Fitting a minibinder to a Ferrimonas sulfurtransferase

How do we cover a surface where oily and charged side chains sit side by side? That is the problem posed by our target, a rhodanese-related sulfurtransferase from Ferrimonas, or possibly one domain of it. Its helices and loops present leucines and aromatic rings among glutamates and lysines, and burying a charge without a partner is costly.

Here is the target: MKTRVFLMLASVVLPTMVNATEAPRTPSKAELLAQLEAKYATKPEKISLREAHGIWQQGDALFFDVNTPELWEDGRVPGAVFFNVADWQALLPEDKEQLMVFYCANRMCLASDYAAEAVWEMGYTNIKLMPDGIYNWRRDGYPYENDEKLASKQNQ

We start from this two-helix, 63-residue minibinder: QEEDEDIKFIEKQMKDVEKKLKKMEKMKKKGKYFGDLYDMGKKSLERQYQRLKILYIIMKKKN

Predicted starting complex, target first:
Amino acid sequence: MKTRVFLMLASVVLPTMVNATEAPRTPSKAELLAQLEAKYATKPEKISLREAHGIWQQGDALFFDVNTPELWEDGRVPGAVFFNVADWQALLPEDKEQLMVFYCANRMCLASDYAAEAVWEMGYTNIKLMPDGIYNWRRDGYPYENDEKLASKQNQ
Amino acid sequence: QEEDEDIKFIEKQMKDVEKKLKKMEKMKKKGKYFGDLYDMGKKSLERQYQRLKILYIIMKKKN
Repeated sequence: MKTRVFLMLASVVLPTMVNATEAPRTPSKAELLAQLEAKYATKPEKISLREAHGIWQQGDALFFDVNTPELWEDGRVPGAVFFNVADWQALLPEDKEQLMVFYCANRMCLASDYAAEAVWEMGYTNIKLMPDGIYNWRRDGYPYENDEKLASKQNQ
Repeated sequence: QEEDEDIKFIEKQMKDVEKKLKKMEKMKKKGKYFGDLYDMGKKSLERQYQRLKILYIIMKKKN
């Protein structure tokens, strides 16, 4: 009846994991296809500004700004992380299911697409793209921060 | 029959990657690329294509 019960879990995996053989057996064609389909189900998803703003308000996502330093300094999503750095891999969370939103300037900018693609290839499974970018975020009146505001606070 | 659908799925992904690579090349020729991020994206797509190609070959073989 409910034979699949629980994979018992894990019982198959966990009890033998300590002593398991190191190499898994060669996958079948069906297993390879299932792995590919599962992988491609996690492709980065494009979202609207409204969706991105809702995500930002919840505070559970990492926003990655893939703009030039000049544009970053002028205005960014509050709390965003500057991603356009040589050691960008160090910025990634350990949790591969962490919600991440990548953006750059506007729909003509592909830098965030490139970043999201590379991060997805590394095994991250919860990636969104905000293709309208910071220009349209600001035009629609959503909150932003910049270095001028931060510098003014430090001089006080 | 099922294998035909599986092969079509792989072919679709390969075509999608080819389209992305063509777009990247056009942007590079127009001088609209982003240095290290361009290289990062291109390498990722090329690896994807190689994996898809290997799987395509595997799926076309008879057991």

Every structure and binding outcome here is computed, and none is measured. Substitutions are always in the binder, and each variant is made from, and compared with, the best so far, our working design.

Variant 1. F34→K/L37→F appears to leave predicted binding about the same. In the binder's loop, K34 gives up the contact with target A111, while on helix 2, F37 reaches beyond target V66 to F83, N84, W88 and A115. Loss and gain may cancel, and we keep the starting design.

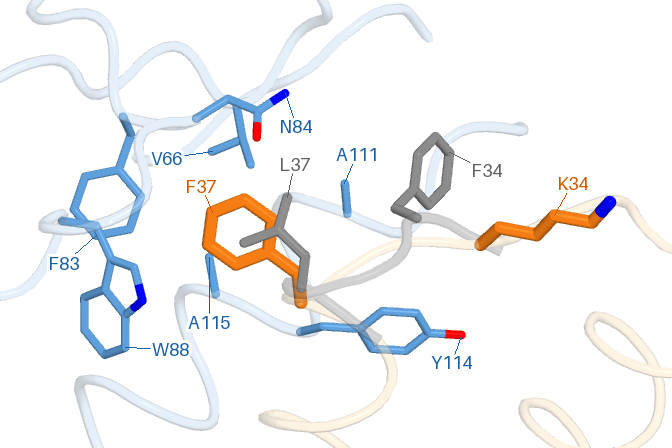
F34→K/L37→F near target V66, F83, W88 and A111, with old side chains gray, new ones orange and target residues blue. The close-ups each come from a single predicted structure, whose polar contacts are dashed; the text follows the consensus of the predictions, so the two can differ.

Variant 2. If E2→D/F34→Y/D36→N is made, the binder is predicted to bind better. Y34 retains target A111 and adds Y114, and binder R47 forms a salt bridge with target E121. Positions 2 and 36 make no lasting contact before or after, so the tyrosine is a plausible contributor, though we cannot isolate it. This becomes the working design.

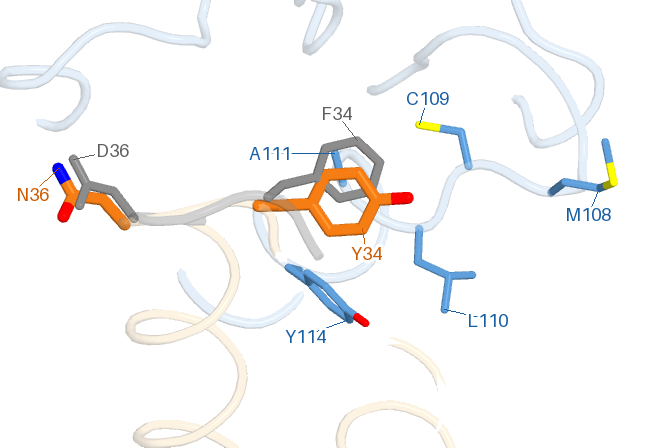
F34→Y/D36→N with target C109, L110, A111 and Y114.

Variant 3. Predicted affinity for the D6→I variant goes up. On helix 1, the aspartate lay against target L33, close to the like charge of E37. Isoleucine nestles among target L32, L33 and L36, and binder F9 gains contacts with target L33 and Y40. This lone substitution probably helps by removing repulsion and matching a hydrophobic patch, and we carry it forward.

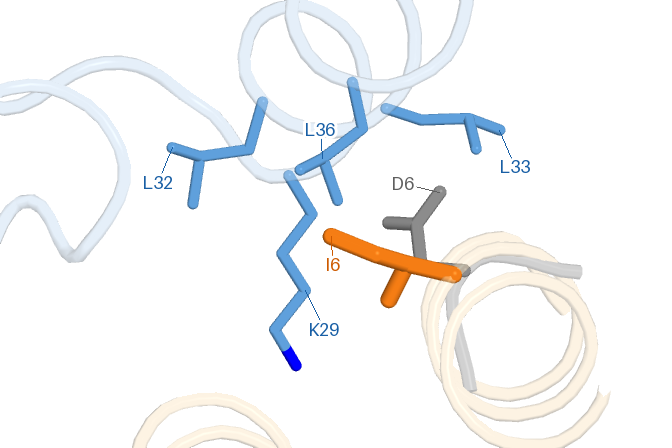
D6→I with target L32, L33 and L36, the old binder overlaid on the new pose.

Variant 4. If M24→Q/L37→Q/S44→T were made, modelled binding would probably be severely compromised. Q24 still meets target Y114, and Q37 adds a hydrogen bond to the backbone of target V66, but T44 loses serine's bond to the backbone of target E117. The binder moves, and its I6 leaves target L32 and L36. Polar amides may suit these greasy surroundings poorly, and we discard the set.

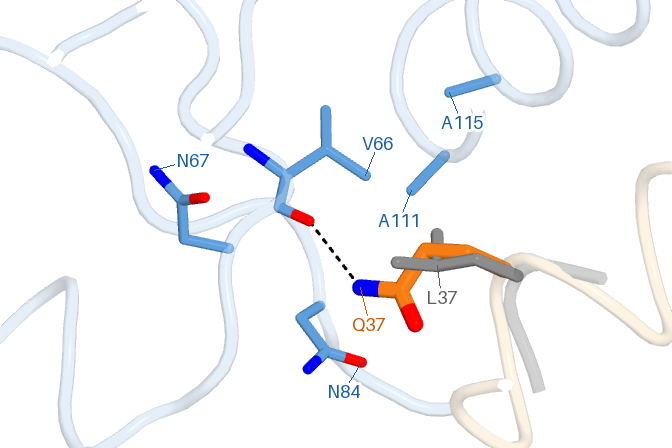
L37→Q with target V66, N84 and A111.

Variant 5. Q50→K/R51→N appears to improve predicted binding. Surprisingly, N51 abandons arginine's salt bridge with target E121, and position 50 stays clear of the target. However, binder S44 now hydrogen-bonds to E121 and binder Q48 rests against it, so the glutamate may be well served without R51. We adopt both substitutions.

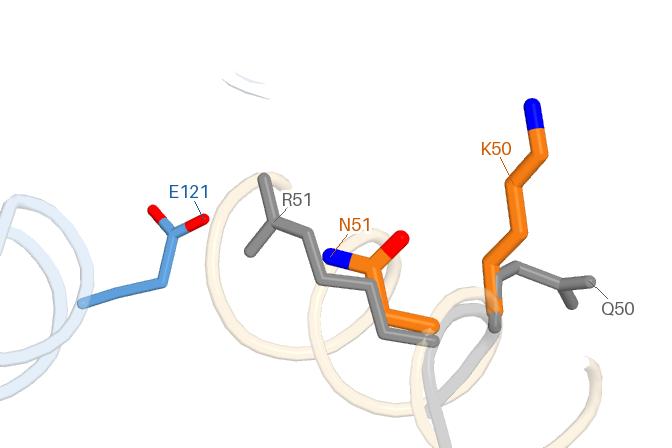
Q50→K/R51→N with target E121.

Variant 6. If L37→M/R47→M is made, we predict that the binder will bind worse. M37 keeps target V66 and A111 but loses N84. M47 cannot form arginine's salt bridge with target E121, and binder S44 loses its bond there too. Stripping that carboxylate of partners is a likely cost, and the working design stands.

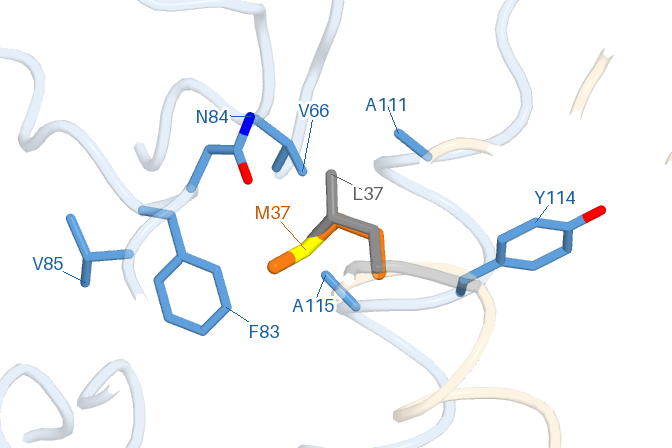
L37→M with target V66, N84 and A111.

Variant 7. Predicted affinity for the V17→A/M59→V variant stays about the same. Position 17, on helix 1, is away from the target either way. Near the end of helix 2, methionine leaned on target L32, whereas valine only grazes K29 and L32. That contact seems to matter little, and neither substitution is kept.

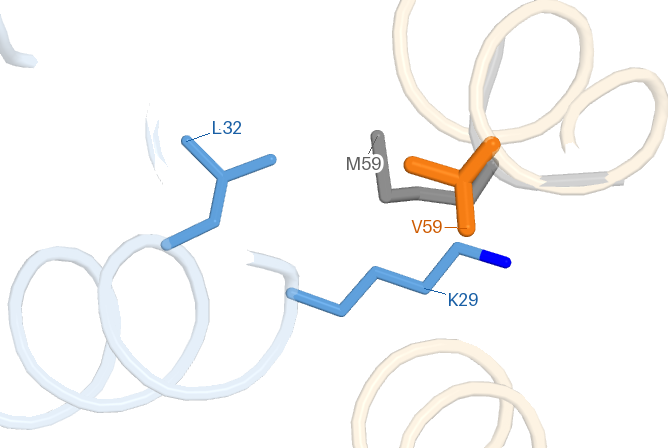
M59→V with target K29 and L32.

Variant 8. If F9→Y/L37→M were made, predicted binding would probably suffer badly. F9 spanned target L33, L36, E37 and Y40, but Y9 retains only L36, and binder I6 slips off target L32 and L36. M37 keeps leucine's partners and adds target F83. Suspicion falls on the new hydroxyl, which may disturb a close fit, and we drop the pair.

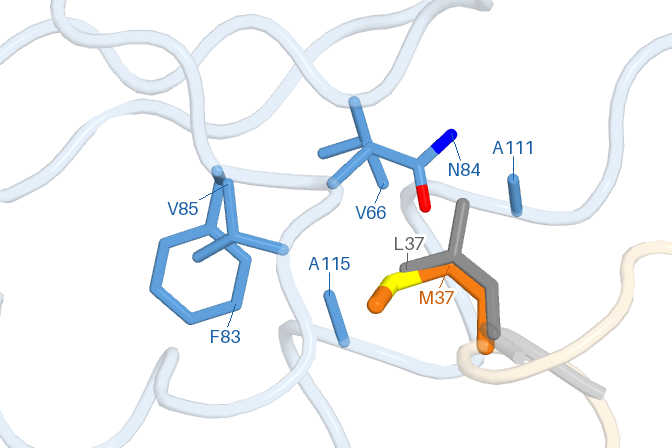
L37→M with target V66, F83, N84 and A111.

Variant 9. Y38→F/M40→W appears to impair predicted binding greatly. Both sit on helix 2. F38 still touches target Y114, but W40 keeps only target W88, losing methionine's contacts with A115 and A118. A rigid indole may not fit where a flexible chain does, although the missing tyrosine hydroxyl could also matter. We keep neither.

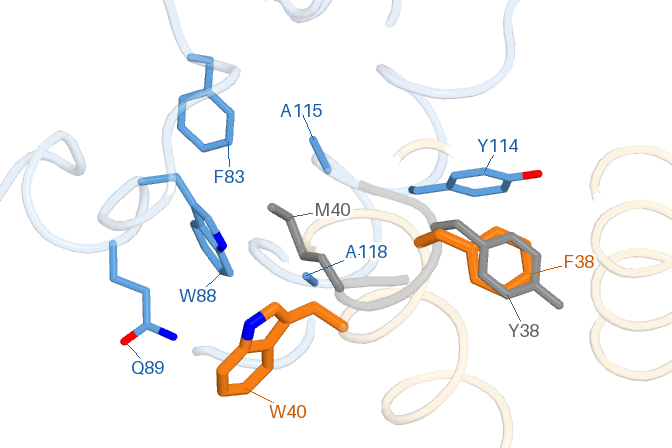
Y38→F/M40→W with target W88, Y114, A115 and A118.

Variant 10. If F9→W/R47→L/L52→M is made, the binder is expected to bind far worse. The pose changes, with W9 leaving target L33, L36 and E37 for V5, F6 and L7 near the target's N-terminus, while retaining Y40. L47 forfeits the salt bridge with target E121, and position 52 remains marginal. Tryptophan may be too bulky for phenylalanine's place, and the working design stays.

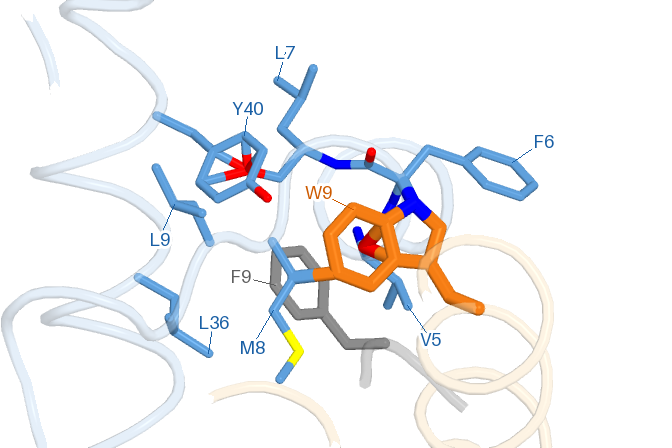
F9→W with target V5, F6, L7 and Y40.

Variant 11. Predicted affinity for the M24→L/R47→Y variant goes down. L24, like methionine, lies against target Y114, whereas Y47 merely brushes target E121. Losing the salt bridge again is a plausible cause, though binder I6 and F9 also shed contacts with the target's leucines. We set this aside.

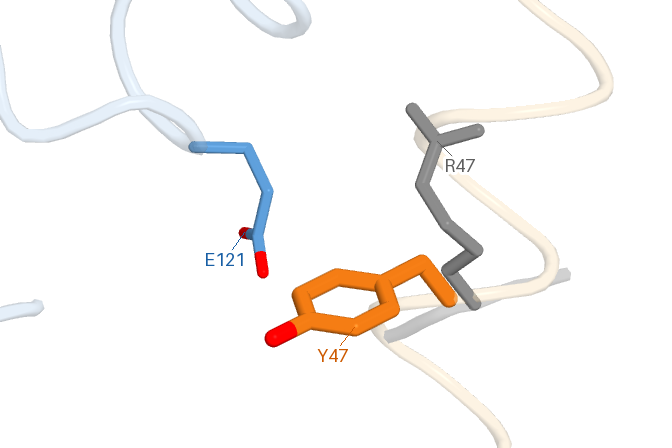
R47→Y with target E121.

Variant 12. If F9→Y/S44→V were made, computed binding would probably be much weaker. Y9 holds only target Y40, and V44 has no hydroxyl to continue serine's hydrogen bond with target E121. The binder settles differently, with its I6 off target L32 and L36. Either substitution could be responsible, and neither goes forward.

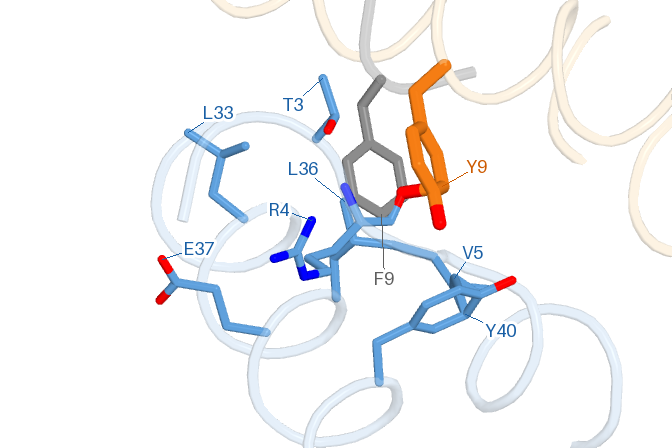
F9→Y with target L33, L36, E37 and Y40.

Variant 13. N36→D/L55→K appears to weaken predicted binding sharply. Binder position 36 only skims the target in either form. On helix 2, L55 touched target L36, and lysine now lies against both L32 and L36 as binder I6 loses them. A charge probably sits poorly on this leucine patch, so we leave the working design alone.

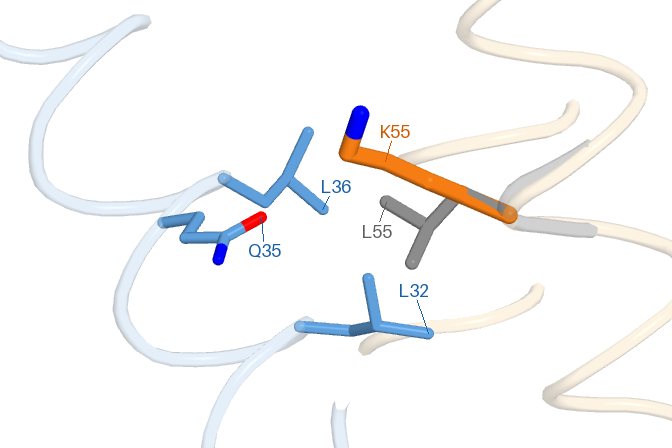
L55→K with target L32, Q35 and L36, the old binder overlaid on the new pose.

Variant 14. If F9→Y/Q48→K is made, the prediction is that the binder will bind far worse. This time Y9 keeps most of phenylalanine's partners, losing target Y40. On helix 2, Q48 hydrogen-bonded to target K43 and E117; lysine turns to target Y40 instead. Glutamine's amide can both donate and accept hydrogen bonds, which may be why it suits those opposite charges. We discard both.

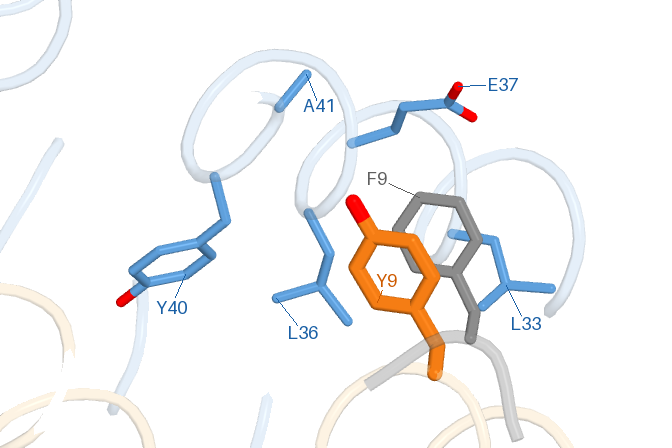
F9→Y with target L33, L36, E37 and Y40.

Variant 15. Predicted affinity for the Y34→V/L37→W variant falls steeply. Y34 lay along target C109 to A111 and Y114, hydrogen-bonding to the L110 backbone, and valine loses all of this. W37 gains target F83, W88, Y114 and A115, but binder Y38 loses target Y114. Extra bulk at 37 seemingly cannot make up for the loop's ring, and we keep neither.

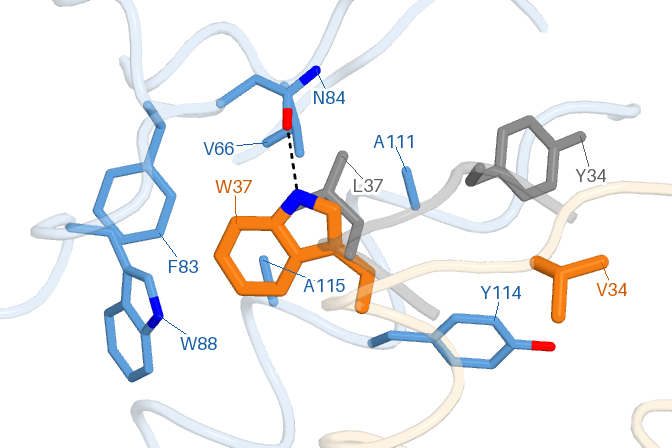
Y34→V/L37→W with target V66, W88, A111 and Y114.

Variant 16. If E3→G/M24→V were made, predicted binding would probably be improved. G3 largely relinquishes glutamate's contact with target K29. V24 stays against target Y114, which now makes hydrogen bonds involving the backbone at binder positions 20 and 24, and binder Y34 bonds to target N67. The shorter valine may allow a closer approach, though glycine could contribute. We keep both.

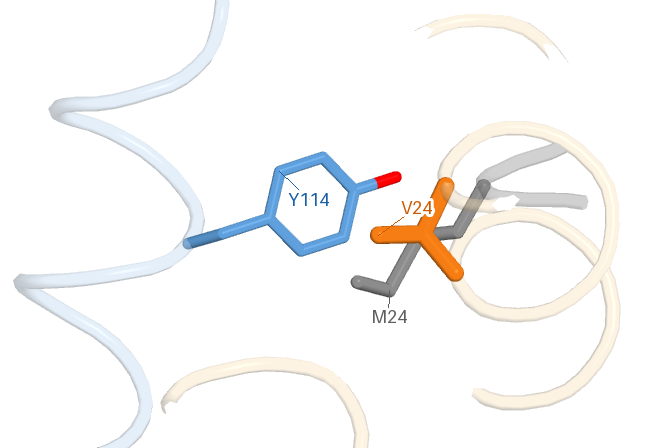
M24→V with target Y114.

That makes variant 16 our best overall, predicted to bind far better than the start. It carries E2→D/E3→G/D6→I/M24→V/F34→Y/D36→N/Q50→K/R51→N, and its sequence is: QDGDEIIKFIEKQMKDVEKKLKKVEKMKKKGKYYGNLYDMGKKSLERQYKNLKILYIIMKKKN

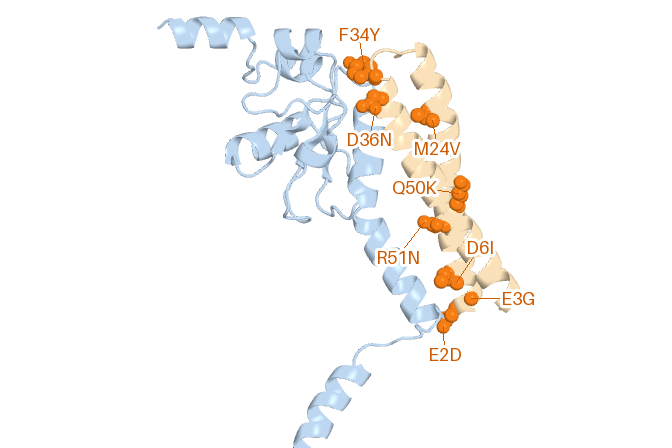
The final complex, with the target pale blue, the binder pale orange and side chains that differ from the start as orange spheres.

So what does this target want? On its L32, L33 and L36 patch, the predictions favor hydrophobic binder residues: isoleucine at 6, our one isolated substitution, with phenylalanine at 9 and leucine at 55. Around target A111 and Y114, they favor tyrosines at binder positions 34 and 38 and a compact valine at 24. Binder L37 covers target V66, and flexible M40 fits between target W88, A115 and A118. The target's charged K43, E117 and E121 call for polar partners, supplied by the binder's S44, R47 and Q48, with K20 bridging to E117.

The predictions disfavor charge on the leucine patch, tyrosine or tryptophan at binder position 9, tryptophan at 40, and giving up the ring at 34 or the polar groups at 44, 47 and 48. Most of these lessons come from combined substitutions, so they remain inferences about what the predictions favor.